The target is a cysteine dioxygenase from Alistipes; the sequence shown may represent only one domain of the protein.

Target sequence: MFRRSRGLRGFLLRPAGDEHPLTAFDDYSATAYRRTYLGRSPETGWEAIVMSWQEGNRTSIHAHPQFAGYHFADGTFRLEIFEPAAGGAARLTESAVVEGPCAFFAVGAPGRFDNHIHRITCLSDTGHSLHVYSDDALRGEVYREE

Starting design, a 70-residue minibinder: MKKVRIIVKIRTIRTEDGVERVSRTVFEAEVDDDEAEKLSKDAVGMKDILSEVASKLEGVEYEVEVEIED

Computed backbone of the complex, before any changes:
Amino acid sequence: MFRRSRGLRGFLLRPAGDEHPLTAFDDYSATAYRRTYLGRSPETGWEAIVMSWQEGNRTSIHAHPQFAGYHFADGTFRLEIFEPAAGGAARLTESAVVEGPCAFFAVGAPGRFDNHIHRITCLSDTGHSLHVYSDDALRGEVYREE
Amino acid sequence: MKKVRIIVKIRTIRTEDGVERVSRTVFEAEVDDDEAEKLSKDAVGMKDILSEVASKLEGVEYEVEVEIED
């Protein structure tokens, strides 16, 4: 089960001109979203990617390696959570709209690439997120919507 | 059964005026011993890759803490 977890925050919520370093990743895709690969640790195999979003950019319905972590620096997103269904399909179980800054992660089973199925859609003009994964996220299984 | 908490603090410094923002995310779970060990390794991996990210991005720092209790 994927859950967003939130602790106590000490932050300034109303700063004019609030700019996160991720906003420098301004090479967007008109049709999907832009992945900027930051690297993969040779010691642990973990990887980090920055994603740059424009309004309407949407991921596939896809799963992940054992650990997936997300830091949405800005932007407004629809996060949809799925569970597997018959025949390579997935069924929507939860949908929420979130606004950055926010962060959350999911922990699943090691050695598998079918953990925490989701789809992310950018609703704002632009958005930027940091994604960290315990293994190659491109190996995540892809599903069709039931 | 063990209780595991993974705490990630994200500290950013806005370049315009140097104002610091701190956000804190906590994952908690009750797990068996095997799963607790796996989560401890996750914290190491997460700390490792977030350190790499911080070396490439200005004005962001990550702090990862894991607590495990019986």

The site is a largely nonpolar surface formed by the target's strands and neighboring loops. Helix 1 of the starting binder lies against target L38, W46, F67, L130 and V132, while its first two strands meet target H71 and F105. Polar contacts include hydrogen bonds to target Q66 and to the backbone of A16 and L38.

All structures and binding outcomes here are computed, with each verdict resting on an assessment of the predicted interface and none on measurement.

## Variant 1: R14N

R14N, in binder strand 1, is predicted to be damaging. The arginine forms a hydrogen bond with the backbone of target A16, and with asparagine the model cannot place the binder reliably. The shorter, neutral side chain may be unable to reach this loop, which also carries the acidic D18 and E19. The starting design remains the working design.

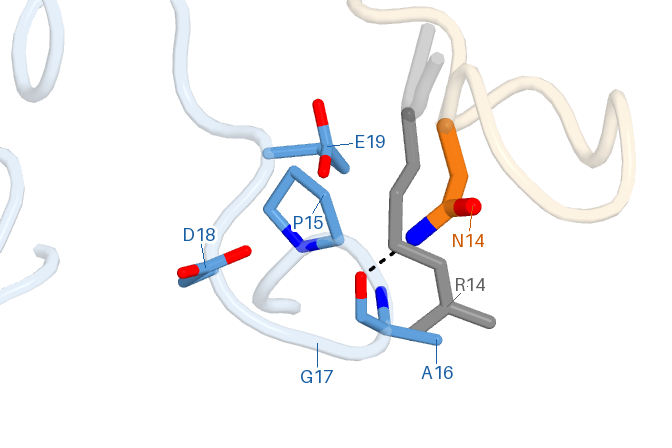
R14N near target A16, D18 and E19; in the close-ups, the old side chain is gray, the new one orange and target residues blue. The close-ups each come from a single predicted structure, whose polar contacts are dashed; a bond that most other predictions lack is treated as absent in the text.

## Variant 2: K38M/I49M

With K38M/I49M, both in helix 1, the design is more likely to bind, by the model. Binder K38 has no consistent partner, whereas M38 rests against target Q66 and V107. Binder M49 keeps the isoleucine's contacts with target W46, E47, A48 and V132. Elsewhere, binder T25 and L39 gain target L12 and L8, respectively, and binder D48 loses target T44. Added nonpolar contact may explain the gain, though neither replacement can be credited alone. Both are carried forward.

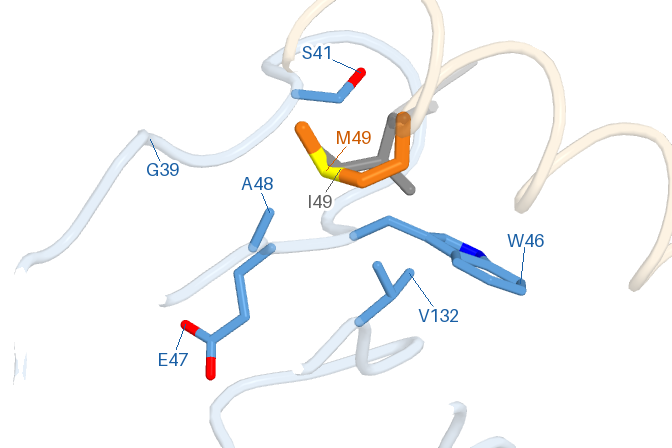
I49M among target W46, E47, A48 and V132.

## Variant 3: D42Q/L57K

D42Q/L57K is predicted to destabilize the complex severely. In the working design, D42 of helix 1 hydrogen-bonds to target Q66 and touches F67, while binder loop residue L57 lies against target F25 and L38. The variant yields no dependable binding position. Lengthening the polar side chain or putting charge against a nonpolar patch could each be responsible, and the pair is discarded.

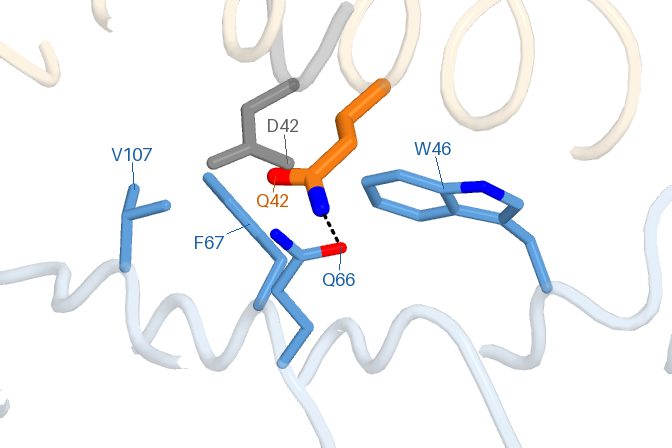
D42Q beside target W46, Q66, F67 and V107.

## Variant 4: E58K

The charge reversal E58K, in the loop after helix 1, is predicted to be advantageous. Either side chain only grazes target P21, and some contacts disappear, including binder T25 with target L12 and binder M38 with target V107. The contacts therefore do not explain the improvement. K58 joins the working design.

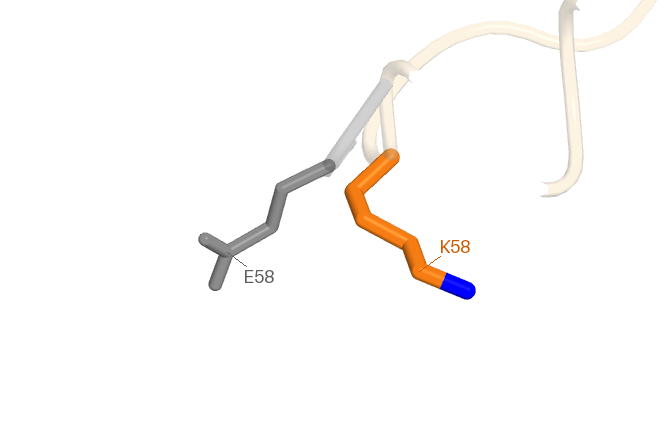
E58K, with no target residue near enough to be drawn.

## Variant 5: L39H/K58R

The model makes L39H/K58R much less likely to bind. In helix 1, H39 touches target V107 just as the leucine does, and binder R58, like the lysine, scarcely reaches target P21. The binder moves, however, gaining contacts with target F105 and L130 while its K56 no longer leans on target L38. The more polar histidine may suit a valine neighbor poorly, but its effect is not isolated. Neither replacement is kept.

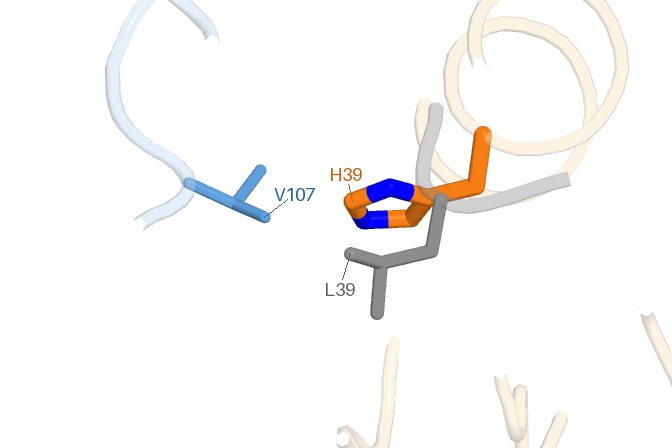
L39H next to target V107.

## Variant 6: K41E

K41E, in helix 1, is predicted to be tolerated, with essentially no change. Neither lysine nor glutamate engages the target consistently, which probably explains why reversing the charge matters so little. The working design keeps K41.

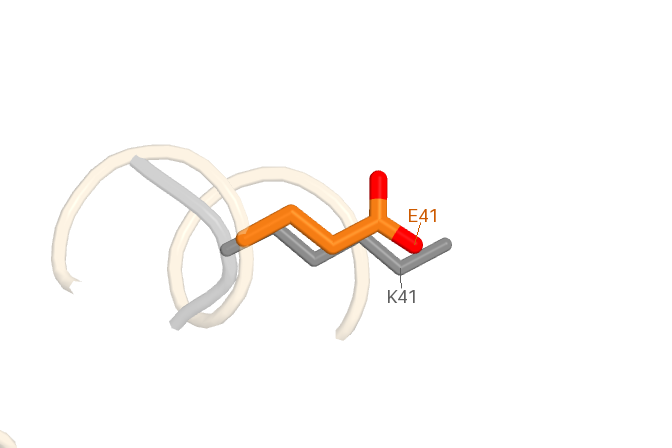
K41E, with no target residue close enough to show.

## Variant 7: T25P

By the model, T25P in strand 2 makes the design less likely to bind. The threonine only brushes target R9, G10, F11 and A103, whereas proline sits against A103, F104 and F105. Binder K56 meanwhile loses its packing with target L38. Proline lacks a backbone NH and restricts backbone geometry, so it may disturb the strand more than its new contacts help. T25 stays.

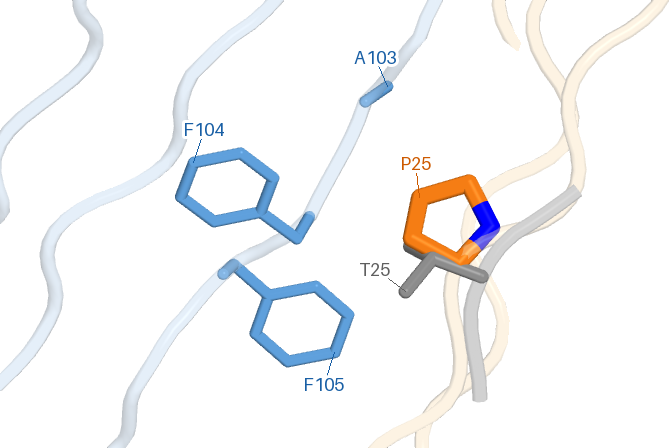
T25P with target A103, F104 and F105, the old binder superimposed on the new pose.

## Variant 8: F27R

F27R, also in strand 2, is predicted to be highly damaging. The binder's phenylalanine lies against target F105, and with arginine no reliable arrangement of the complex emerges. Exchanging an aromatic contact for a positive charge is probably costly here, perhaps more so with target R6 and R9 nearby. F27 is retained.

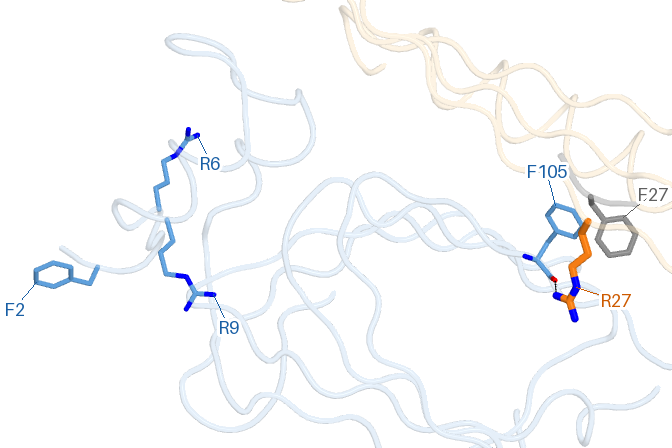
F27R near target F2, R6, R9 and F105.

## Variant 9: T25F

T25F is predicted to stabilize the complex. Where the threonine of strand 2 makes only glancing contact, the phenylalanine settles among target L12, P15, H71, C102 and A103. Along the same strand, binder F27 gains target A103 and F104, and binder A29 gains target L8, although binder M38 loses target P110. The ring appears to fill a mostly nonpolar space between the target's N-terminal loop and its strands. This variant becomes the working design.

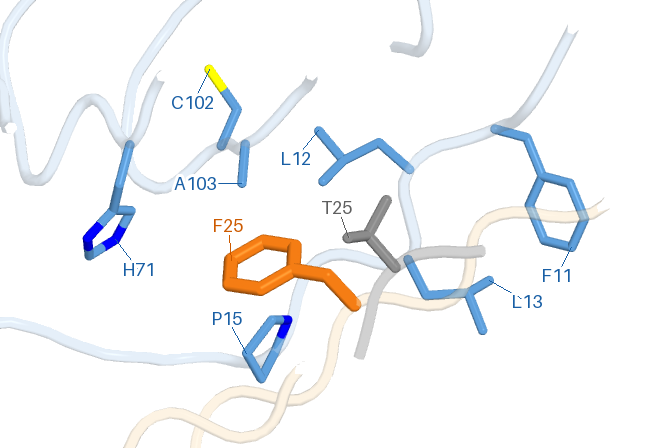
T25F among target L12, P15, H71, C102 and A103.

## Variant 10: E16F/E35D

The pair E16F/E35D is predicted to be tolerated, bringing no clear gain or loss. E16F removes a binder loop charge close to the like-charged target E19, but the phenylalanine finds no lasting partner. Position 35 in helix 1 has none with either acid. The binder shifts, its F25 and A29 losing target L12 and L8, which may offset any relief of repulsion. The working design is unchanged.

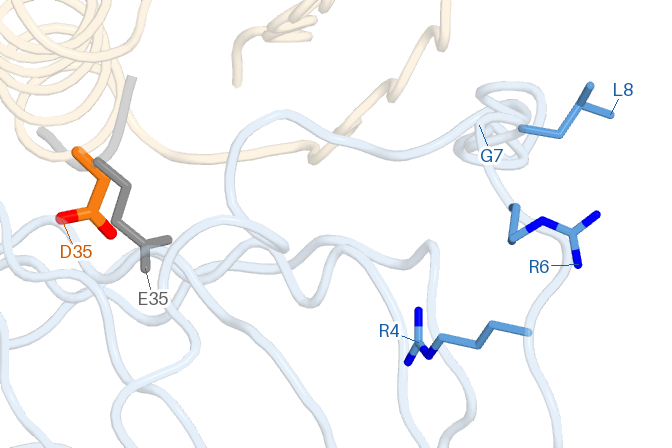
E35D near target R4, R6, G7 and L8.

## Variant 11: I6W

I6W, in strand 1, is predicted to destabilize the complex. Tryptophan keeps the isoleucine's contact with target F105 and also reaches F67. However, binder F27 loses target A103 and F104, and binder A29 loses target L8. The bulky ring may ease strand 2 away from the target, so that a local gain costs contact elsewhere. I6 is kept.

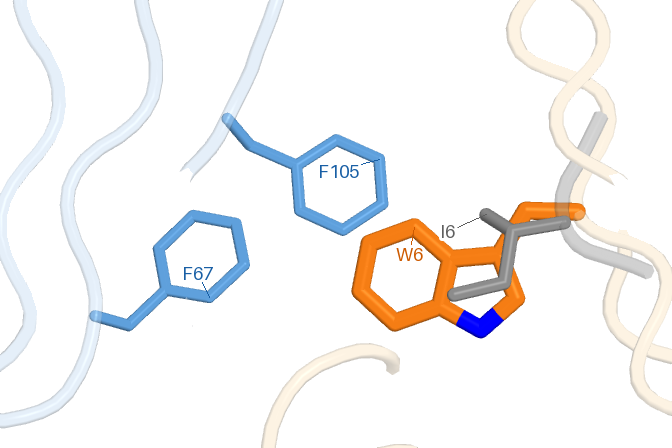
I6W against target F67 and F105.

## Variant 12: M46F

With M46F in helix 1, the design is far less likely to bind, by the model. Both side chains meet target W46 and F67, and phenylalanine adds V132, while binder F27 loses target F104. These modest differences do not account for so large a drop. One possibility is that flexible methionine fits beside the target's aromatic rings better than a rigid ring can. M46 remains.

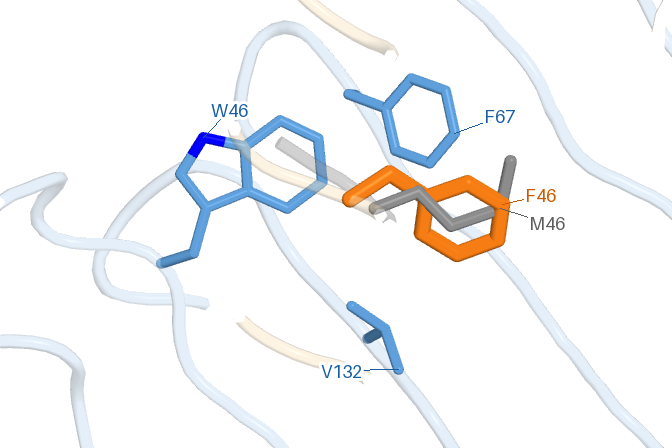
M46F with target W46, F67 and V132.

## Variant 13: K56E

A large destabilization is predicted for K56E in helix 1. The lysine lies along target L38 and hydrogen-bonds to its backbone, whereas glutamate holds no consistent contact. The binder slides, picking up other contacts but parting its I10, T12 and F25 from target H71, H20 and C102, respectively. A carboxylate cannot donate a hydrogen bond to a backbone carbonyl, so the replacement probably removes an anchor for the helix. It is not adopted.

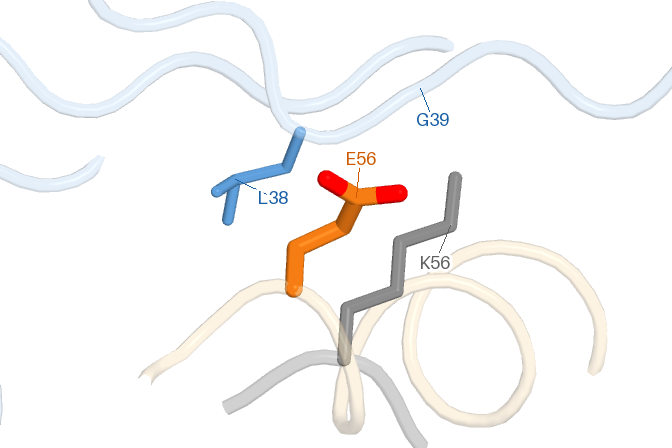
K56E beside target L38 and G39.

## Variant 14: M49F

M49F, in helix 1, is predicted to be strongly damaging. Phenylalanine keeps target W46, E47 and A48 as neighbors but exchanges V132 for S41, and the binder docks in a different way. Since isoleucine and methionine both reach V132, this spot seems to accommodate an aliphatic side chain more readily than a broad ring. The working design retains M49.

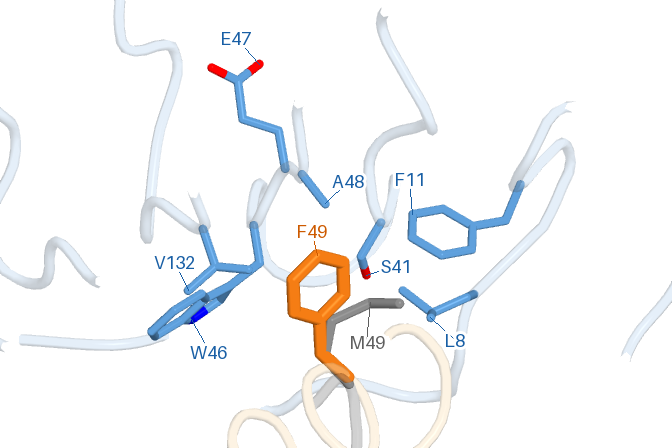
M49F near target S41, W46, E47, A48 and V132, with the old binder overlaid on the new pose.

## Variant 15: E30Y/Y62R

E30Y/Y62R leaves the design much less likely to bind, according to the model. Position 30 in strand 2 has no stable target partner before or after, and in strand 3 the arginine gives up the tyrosine's faint contact with target L130. The binder is displaced: its L39 gains target F67 and F105, while its I10 and T12 lose target H71, H20 and P21. An indirect effect through the binder's own sheet is plausible but cannot be assigned to either replacement. Both are dropped.

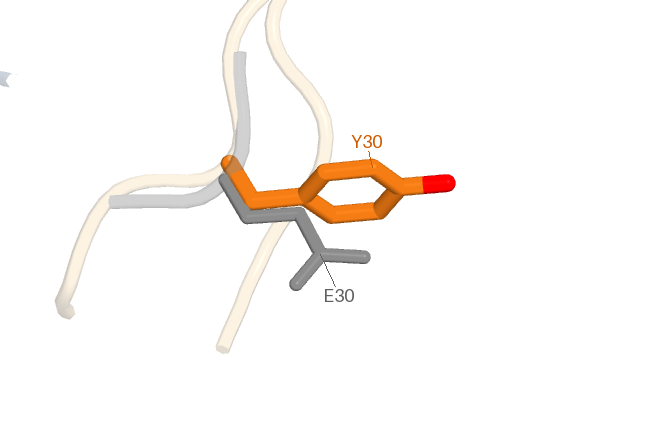
E30Y, with the old binder overlaid on the new pose and no target residue within drawing range.

## Variant 16: F25M

F25M, in strand 2, is predicted to be damaging. Of the phenylalanine's partners on the target (L12, P15, H71, C102 and A103), methionine keeps only A103. Binder I10, T12 and A29 also lose contacts, although binder S23 and V60 gain some. A slender chain apparently cannot span the space that the ring occupies, and F25 stays in the binder.

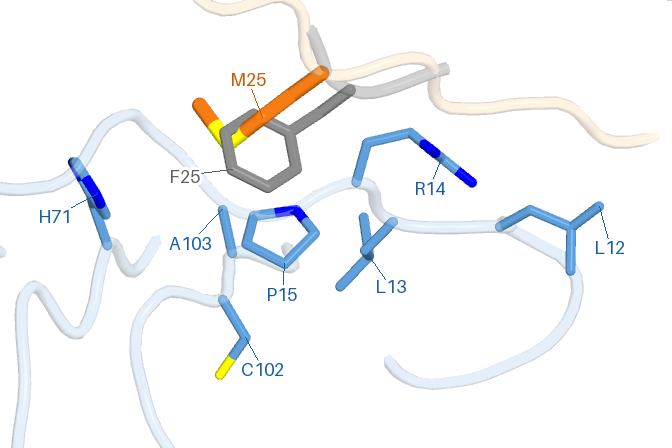
F25M among target L12, P15, H71, C102 and A103.

## Variant 17: F25L

The model also rates F25L as less likely to bind. Leucine touches target G10 in place of the ring's partners. Binder I6 and A29 lose target F105 and L8, and the salt bridge between binder R21 and target D18 disappears. Together with the methionine variant, this suggests that the position needs the size and flat shape of a ring as well as hydrophobicity. The replacement is not kept.

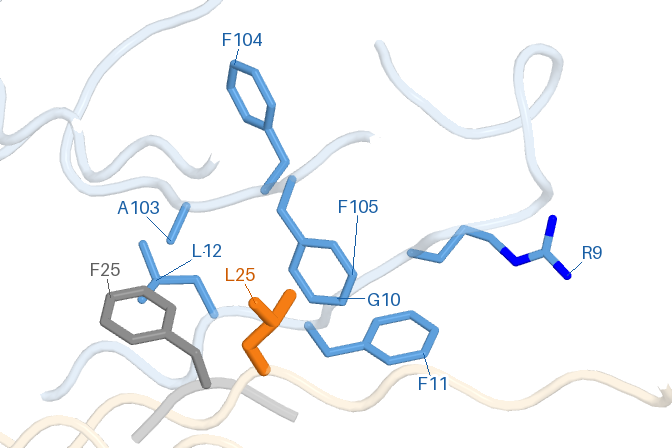
F25L near target G10, L12, A103 and F105.

## Final design

The best design overall is variant 9, which carries T25F/K38M/I49M/E58K. Its interface is modelled with confidence, and it is predicted to be far more likely to bind than the starting design.

Final sequence: MKKVRIIVKIRTIRTEDGVERVSRFVFEAEVDDDEAEMLSKDAVGMKDMLSEVASKLKGVEYEVEVEIED

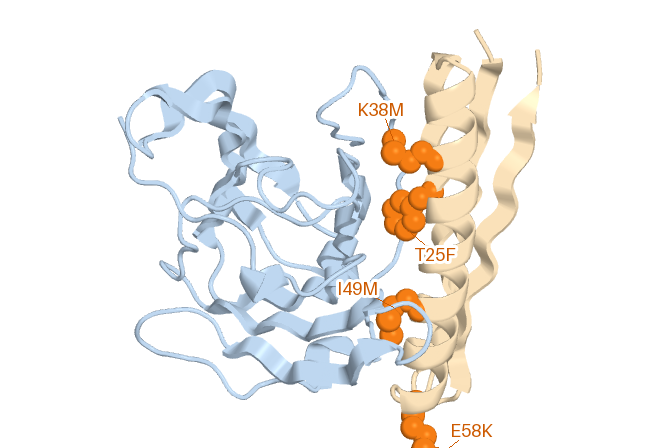
The final complex, with the target in pale blue, the binder in pale orange and side chains that differ from the start as orange spheres.

## What the predictions favor

On the binder's strands, the predictions favor aromatic rings at position 25, between target L12, P15 and H71, and at position 27, against target A103 to F105. Isoleucine is preferred to tryptophan at position 6. On helix 1, they favor aliphatic side chains over phenylalanine at positions 46 and 49, facing target W46, F67 and V132. Methionine at binder position 38 is supported only jointly with M49.

Long, basic side chains are preferred at binder position 14, which forms a salt bridge with target D18 in the final model, and at position 56, which hydrogen-bonds to the backbone of target L38. Lysine is favored over glutamate at binder position 58, for reasons the contacts leave open. Binder D42, L57 and L39 are worth preserving, although each is replaced only as part of a pair.

The predictions argue against proline at binder position 25, arginine at 27, a negative charge at 56, and larger rings where aliphatic side chains already fit. Extra local contact is no guarantee of improvement, since the modelled interface depends on helix and strands sitting well together.